# A minibinder against an HTH cro/C1-type domain

The binder covered a mostly helical surface of an HTH cro/C1-type domain-containing protein, where a small hydrophobic patch lay among arginines, glutamates and a loop lysine.

Target: MTDLSLKIGQLIRVKRVEKKLTQEKLSLQCGIDRSYMGRIERGEVNITVEKLYEIAMELEVKVQELLP

Starting 94-residue minibinder: NNKFAGLSPEEKEKEEKKVLYYMAFVDTMADELEANGDIKKKDAEKLEKLIEQLAAQEDLDIAREAIKKAMIILAKKPAISKKDREVIKEFFSQ

The two are predicted to dock like this:
Amino acid sequence: MTDLSLKIGQLIRVKRVEKKLTQEKLSLQCGIDRSYMGRIERGEVNITVEKLYEIAMELEVKVQELLP
Amino acid sequence: NNKFAGLSPEEKEKEEKKVLYYMAFVDTMADELEANGDIKKKDAEKLEKLIEQLAAQEDLDIAREAIKKAMIILAKKPAISKKDREVIKEFFSQ
Repeated sequence: MTDLSLKIGQLIRVKRVEKKLTQEKLSLQCGIDRSYMGRIERGEVNITVEKLYEIAMELEVKVQELLP
Repeated sequence: NNKFAGLSPEEKEKEEKKVLYYMAFVDTMADELEANGDIKKKDAEKLEKLIEQLAAQEDLDIAREAIKKAMIILAKKPAISKKDREVIKEFFSQ
């Protein structure tokens, strides 16, 4: 767990809530399990750049909006 | 009757921002309680359903009622910090 992972996870959660998506729905759209999405949002995972782009695409935001 | 029926566009936007704020709070608290094992499965399922209602809801009265139900559940959880309980108190003071 790193400071960067915490900040990225917080940004993902904020954007998800703004889009009125549950963790369940976003995880289904991204093809990952909800438990793993929860760990991402809590900053417990060093997310890959590929996964971050997939999440940005499903949220319909630019990847830069998910980076501190 | 409908508390929000006479609101201007600006007033509706303000109330919608409050709903998003409290939805984010409820979502965060539920996620943390589940991750730490600090909530029974039955209550976690209730919170999950309420969060789904909030995500699908555009009616401000129904959304605030769902938030209220979620806050009542959260208020009973001993793992919720004093700082976070102040957010719950703030909600009920409005």

Helix 1 of the binder ran across target Val17, Arg13, Arg16 and Arg42, while helix 2 and the following loop met target Arg34 and Lys20. All structures and binding outcomes here were computed, not measured. Each trial made one mutation in the incumbent, the best design up to that point.

## Helices 1 and 2

Trial 1 made Glu34Gln in helix 1, where the glutamate grazed target Arg34. The substitution was predicted to reduce affinity. No reliable pose emerged, but the lost charge may have offered a longer-range attraction to the arginine.

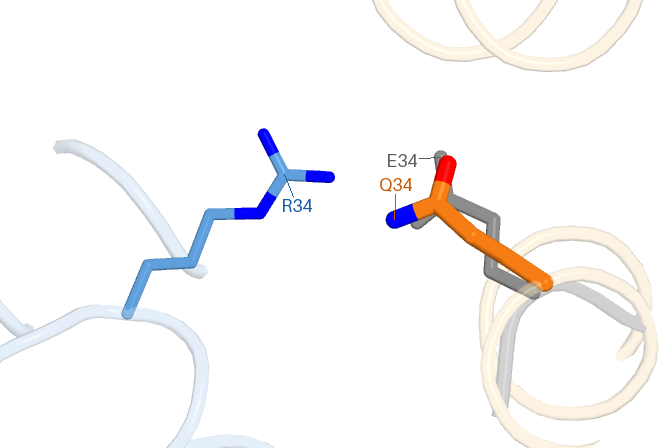
Glu34Gln overlaid on the incumbent's pose near target Arg34, with the old side chain gray, the new one orange and target residues blue. Dashes in these pictures mark polar contacts in a single prediction; some don't hold up in repeat predictions, and the text doesn't count them.

Trial 2, Ile51Gly, removed a helix 2 side chain that had no persistent target contact. The variant was predicted to bind less favorably than the incumbent. Its placement was uncertain; glycine may have destabilized the helix or its packing within the binder.

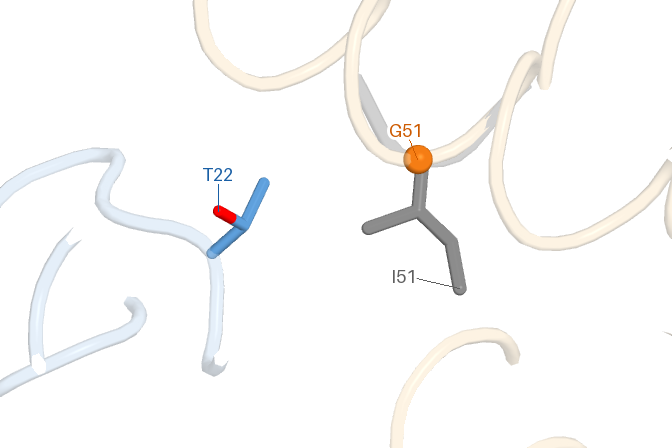
Ile51Gly overlaid on the incumbent's pose near target Thr22.

In trial 3, Asp27Lys reversed a helix 1 charge that formed a salt bridge with target Arg16 and lay near target Glu41. Predicted engagement faded sharply. The variant had no dependable pose, and repulsion from Arg16 plausibly outweighed any attraction to Glu41.

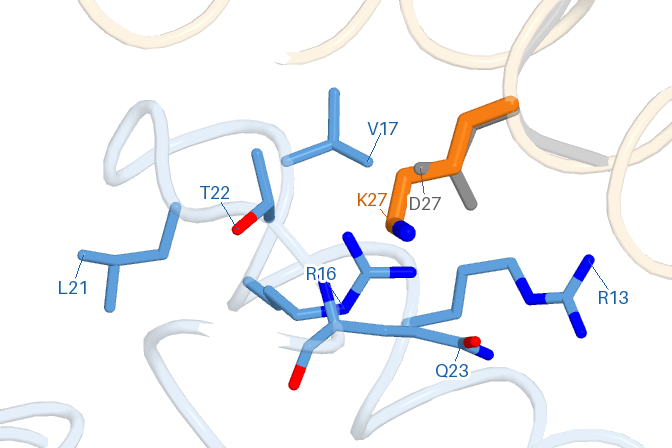
Asp27Lys overlaid on the incumbent's pose near target Arg13, Arg16 and Val17.

Trial 4, Leu54Val, shortened a helix 2 residue that only brushed target Lys20. Against the incumbent, predicted binding was far weaker. No pose could be trusted, and so marginal a contact hardly explains the loss.

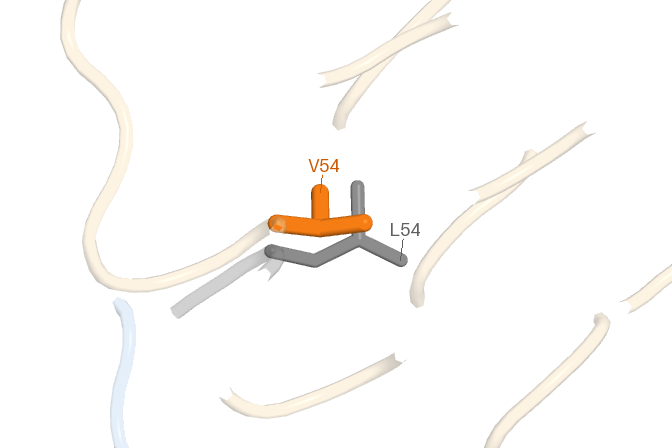
Leu54Val overlaid on the incumbent's pose, with no target residue close enough to draw.

Trial 5 altered helix 1 by Asp31Thr, replacing an aspartate that formed salt bridges with target Arg13 and Arg42 and rested against the latter. The modelled grip loosened greatly. The complex was poorly defined, probably because a hydroxyl could not replace a carboxylate between arginines.

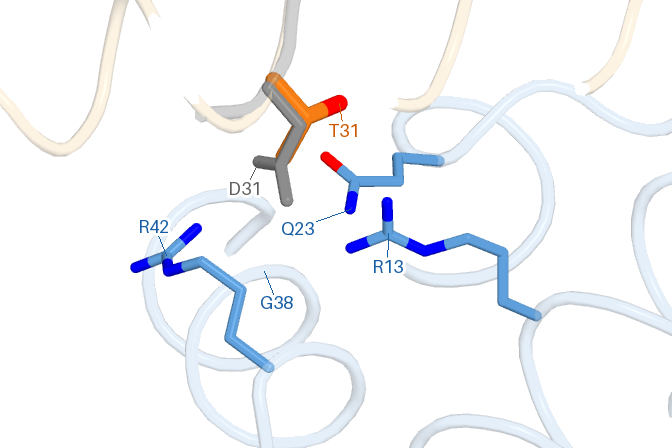
Asp31Thr overlaid on the incumbent's pose near target Arg13 and Arg42.

Trial 6, Asp31Leu, exchanged the same bridging aspartate for a hydrophobic residue of similar branching. The substitution greatly reduced predicted affinity. No convincing pose was found, suggesting that packing alone could not hold the arginines.

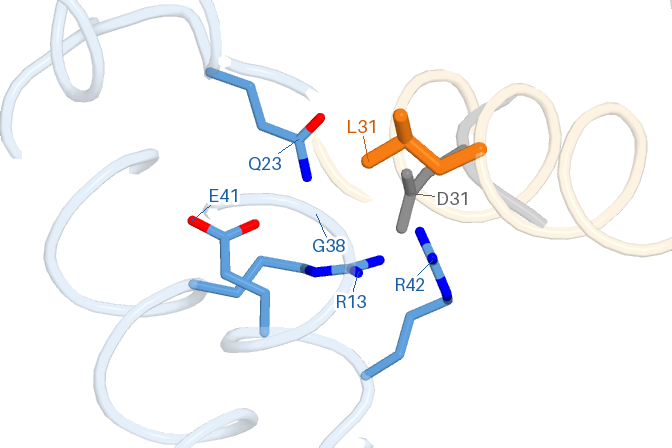
Asp31Leu overlaid on the incumbent's pose near target Arg13, Glu41 and Arg42.

Trial 7, Asp31Lys, put an amine where that carboxylate had met the arginines. The variant was computed to bind far less favorably than the incumbent. It lacked a reliable pose, consistent with repulsion between positive charges.

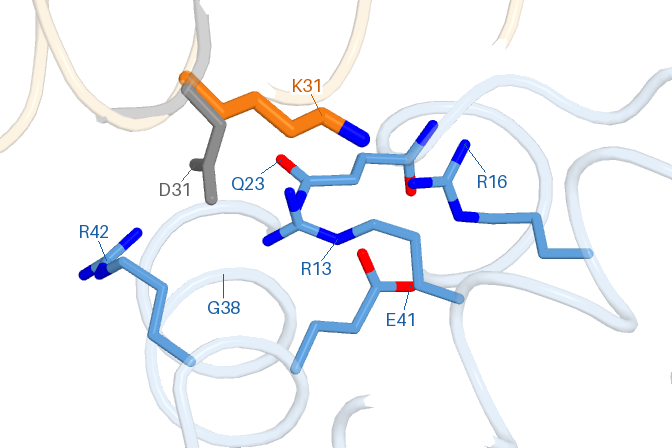
Asp31Lys overlaid on the incumbent's pose near target Arg13, Arg16 and Arg42.

In trial 8, Ala35Gln lengthened a helix 1 side chain that lay against target Arg42. Computed engagement fell steeply. The new arrangement was uncertain, but a space that suited a methyl group may have been too tight for glutamine.

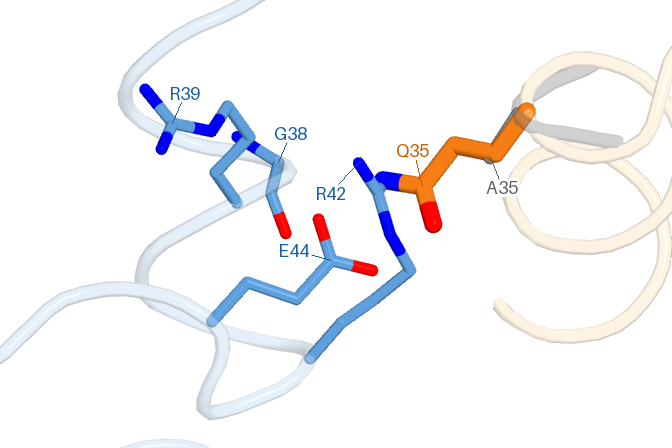
Ala35Gln overlaid on the incumbent's pose near target Gly38, Arg39, Arg42 and Glu44.

## The loop beside target Lys20

Trial 9 made Gln57Thr in the loop after helix 2, at a residue with a backbone hydrogen bond to target Lys20. Predicted binding was far stronger, and the variant became the incumbent. Threonine kept the same bond, so that contact does not explain the gain. Its branched side chain may have steadied the loop.

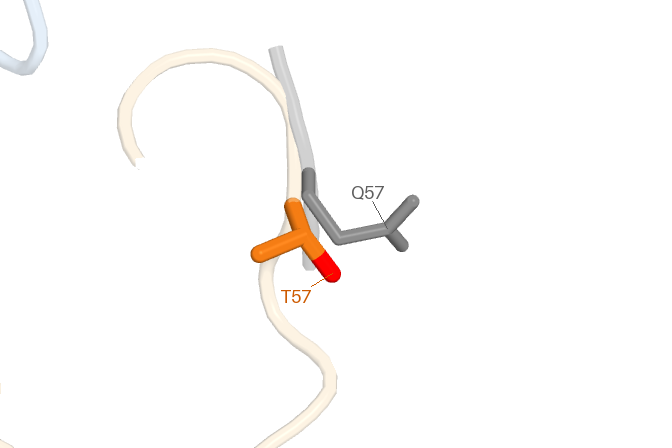
Gln57Thr, with no target residue close enough to draw.

## The contact helices and helix 3

Trial 10, Asp27Asn, neutralized an aspartate that in this incumbent formed salt bridges with both target Arg13 and Arg16. The modelled grip loosened. Asparagine hydrogen-bonded to Arg16 and touched target Val17, and binder Met23 reached target Lys20. However, binder Leu20 and Ala24 came off Val17, and Leu20 also left Lys20. A neutral hydrogen bond was probably a poor substitute for the ion pairs.

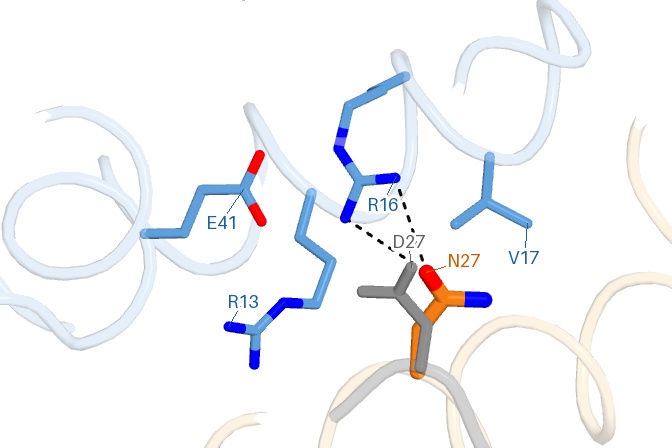
Asp27Asn with target Arg13, Arg16, Val17 and Glu41.

Trial 11, Ala66Leu, enlarged a helix 3 residue with no lasting target contact. The substitution enhanced predicted affinity and was carried forward with Gln57Thr. Leucine also stayed off the target, but binder Met23 and Ala55 now met target Lys20, and binder Asp27 met target Val17, while binder Leu20 lost both of those partners. Altered internal packing may have adjusted how the contact helices sat.

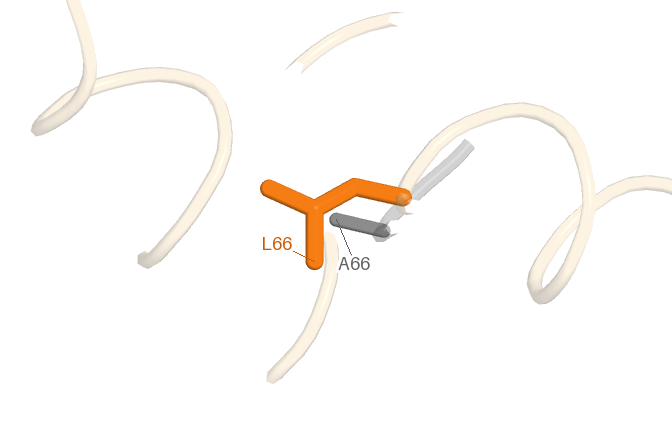
Ala66Leu, with no target residue close enough to draw.

In trial 12, Glu52Gln removed a helix 2 charge that lay near the likewise negative target Glu24. The variant was predicted to bind far less favorably than the incumbent. Glutamine skimmed target Thr22 and Glu24, and binder Ala55 lost its contact with target Lys20. Relieving repulsion would ordinarily help, and these small changes do not readily explain the result.

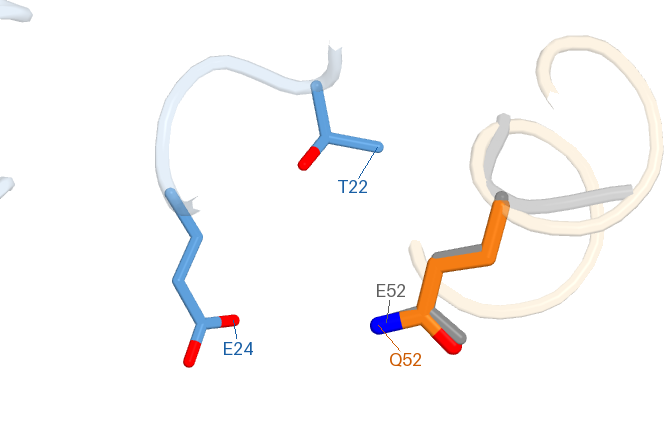
Glu52Gln with target Thr22 and Glu24.

Trial 13, Asp27Thr, replaced the aspartate that paired with target Arg13 and Arg16 and leaned on target Val17. Predicted engagement dropped sharply. The binder took a different pose, with threonine still on Val17 but the salt bridges gone, which again pointed to a need for negative charge.

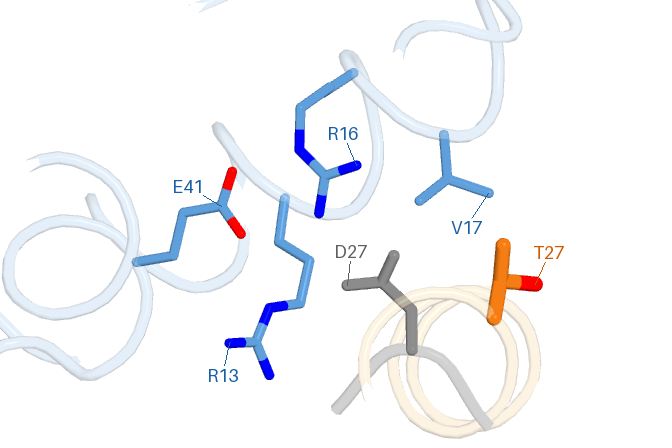
Asp27Thr with target Arg13, Arg16, Val17 and Glu41.

Trial 14, Glu48Lys, reversed a helix 2 charge that paired with target Arg34 and sat near target Glu24. Relative to the incumbent, computed binding was far weaker. The pose changed and lysine found no steady partner, suggesting that the salt bridge had been worth more than the nearby repulsion cost.

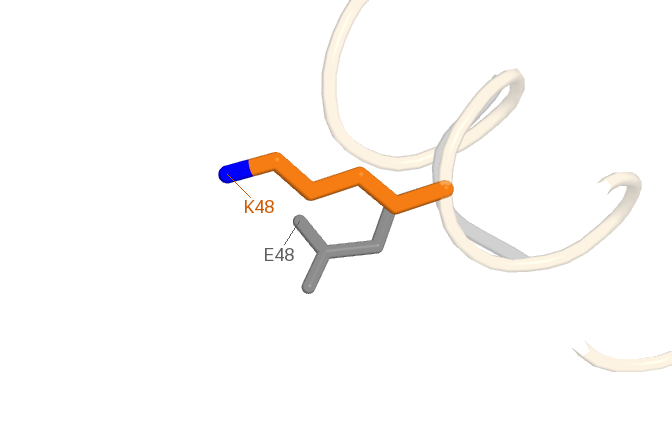
Glu48Lys, with the incumbent overlaid on the new pose and no target residue close enough to draw.

Trial 15 altered helix 1 by Leu20Phe, where leucine rested on target Glu18. The predicted grip became much looser. Phenylalanine contacted target Val14 as well as Glu18, but in a different pose. The rigid ring may not have fitted the original arrangement.

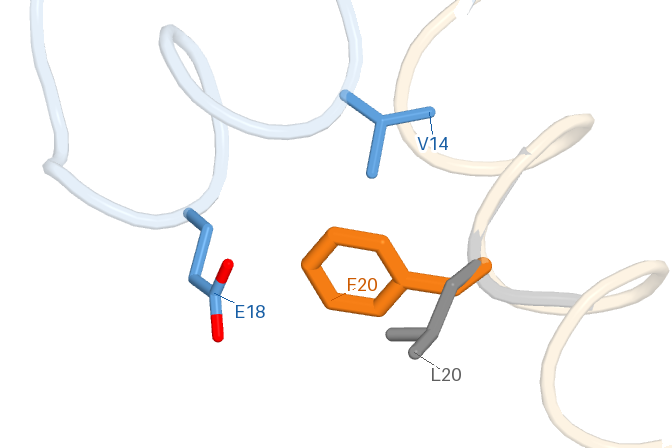
Leu20Phe near target Val14 and Glu18, with the incumbent overlaid on the new pose.

Trial 16, Asp27Gln, put a longer amide in place of the carboxylate between target Arg13 and Arg16. The substitution greatly reduced predicted affinity. The binder shifted, and glutamine retained only the contact with target Val17. Every replacement at this position removed the negative charge; asparagine, though tested on an earlier incumbent, perhaps cost less because it kept aspartate's shape.

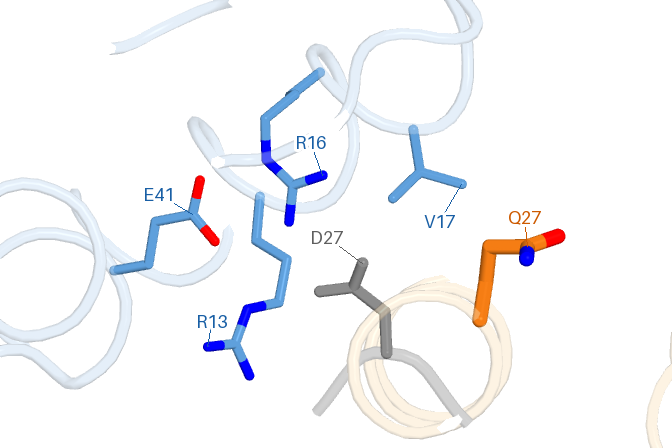
Asp27Gln with target Arg13, Arg16, Val17 and Glu41.

In trial 17, Leu54Ile moved the branch point of the helix 2 leucine that lightly touched target Lys20. The variant was expected to bind far less favorably than the incumbent. Isoleucine made no stable target contact, and packing was lost between binder Met23 and target Lys20 and between binder Asp31 and target Arg13. Both isoleucine and valine branch at the beta carbon, which may have disturbed the helix or its seating in the binder.

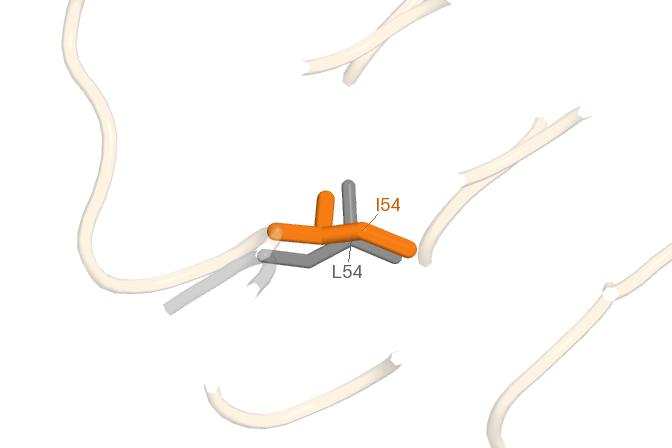
Leu54Ile, with the incumbent overlaid on the new pose and no target residue close enough to draw.

Trial 18, Asp31Asn, made an amide of the carboxylate that lay against target Arg13 and Arg42 and paired with both. Modelled engagement fell away steeply. No credible pose remained despite the nearly unchanged shape, so negative charge was probably what all the replacements here had failed to supply.

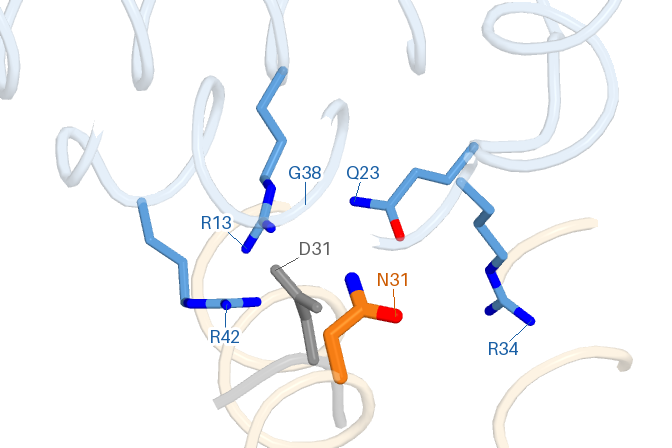
Asp31Asn with target Arg13, Arg34 and Arg42.

Trial 19, Ala24Val, enlarged a helix 1 residue that scarcely reached target Arg13 and Val17. Predicted binding was stronger than the incumbent's, and the mutation was kept. Valine settled against target Val14 and Val17, and binder Leu20 regained Val17. The added methyl groups probably filled spare room over the hydrophobic patch.

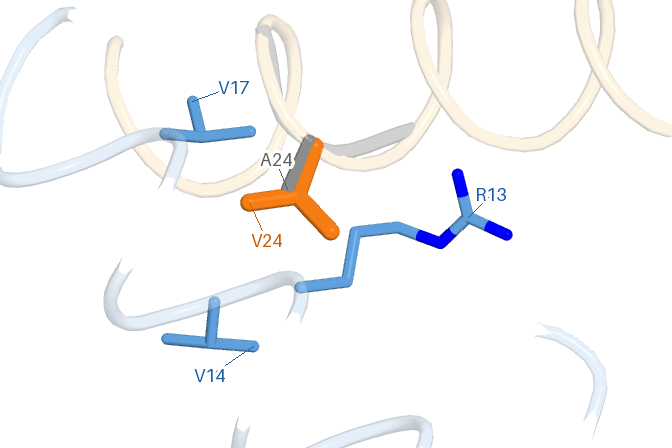
Ala24Val with target Arg13, Val14 and Val17.

## The whole interface

The best design combined Ala24Val, Gln57Thr and Ala66Leu. It had a confidently modelled interface and was predicted to bind far better than the start.

Final design: NNKFAGLSPEEKEKEEKKVLYYMVFVDTMADELEANGDIKKKDAEKLEKLIEQLAATEDLDIARELIKKAMIILAKKPAISKKDREVIKEFFSQ

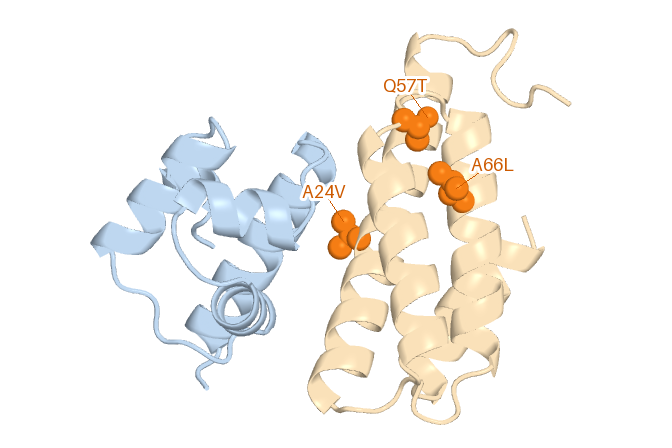
The final complex, with the target pale blue, the binder pale orange and the side chains from Ala24Val, Gln57Thr and Ala66Leu as orange spheres.

The predictions favored acidic side chains facing the target's arginines: binder Asp27 for Arg13 and Arg16, Asp31 for Arg13 and Arg42, and Glu48 for Arg34. Binder Thr28, never varied, added a hydrogen bond to Arg13. Around target Val14 and Val17, they favored moderately sized, nonaromatic hydrophobic residues, with binder Val24 alongside Leu20 and the untested Met23, and against target Arg42 they favored the binder's small Ala35. Target Lys20 was held by packing from binder Met23 and Ala55, a backbone hydrogen bond from Thr57 and a salt bridge from Glu58.

The predictions disfavored neutralizing or reversing the binder's interface acids, even the peripheral Glu34 and Glu52, as well as phenylalanine at position 20 and glutamine at 35. They also preferred binder Ile51, Leu54 and Leu66, which made little or no target contact and probably supported the binding face from within.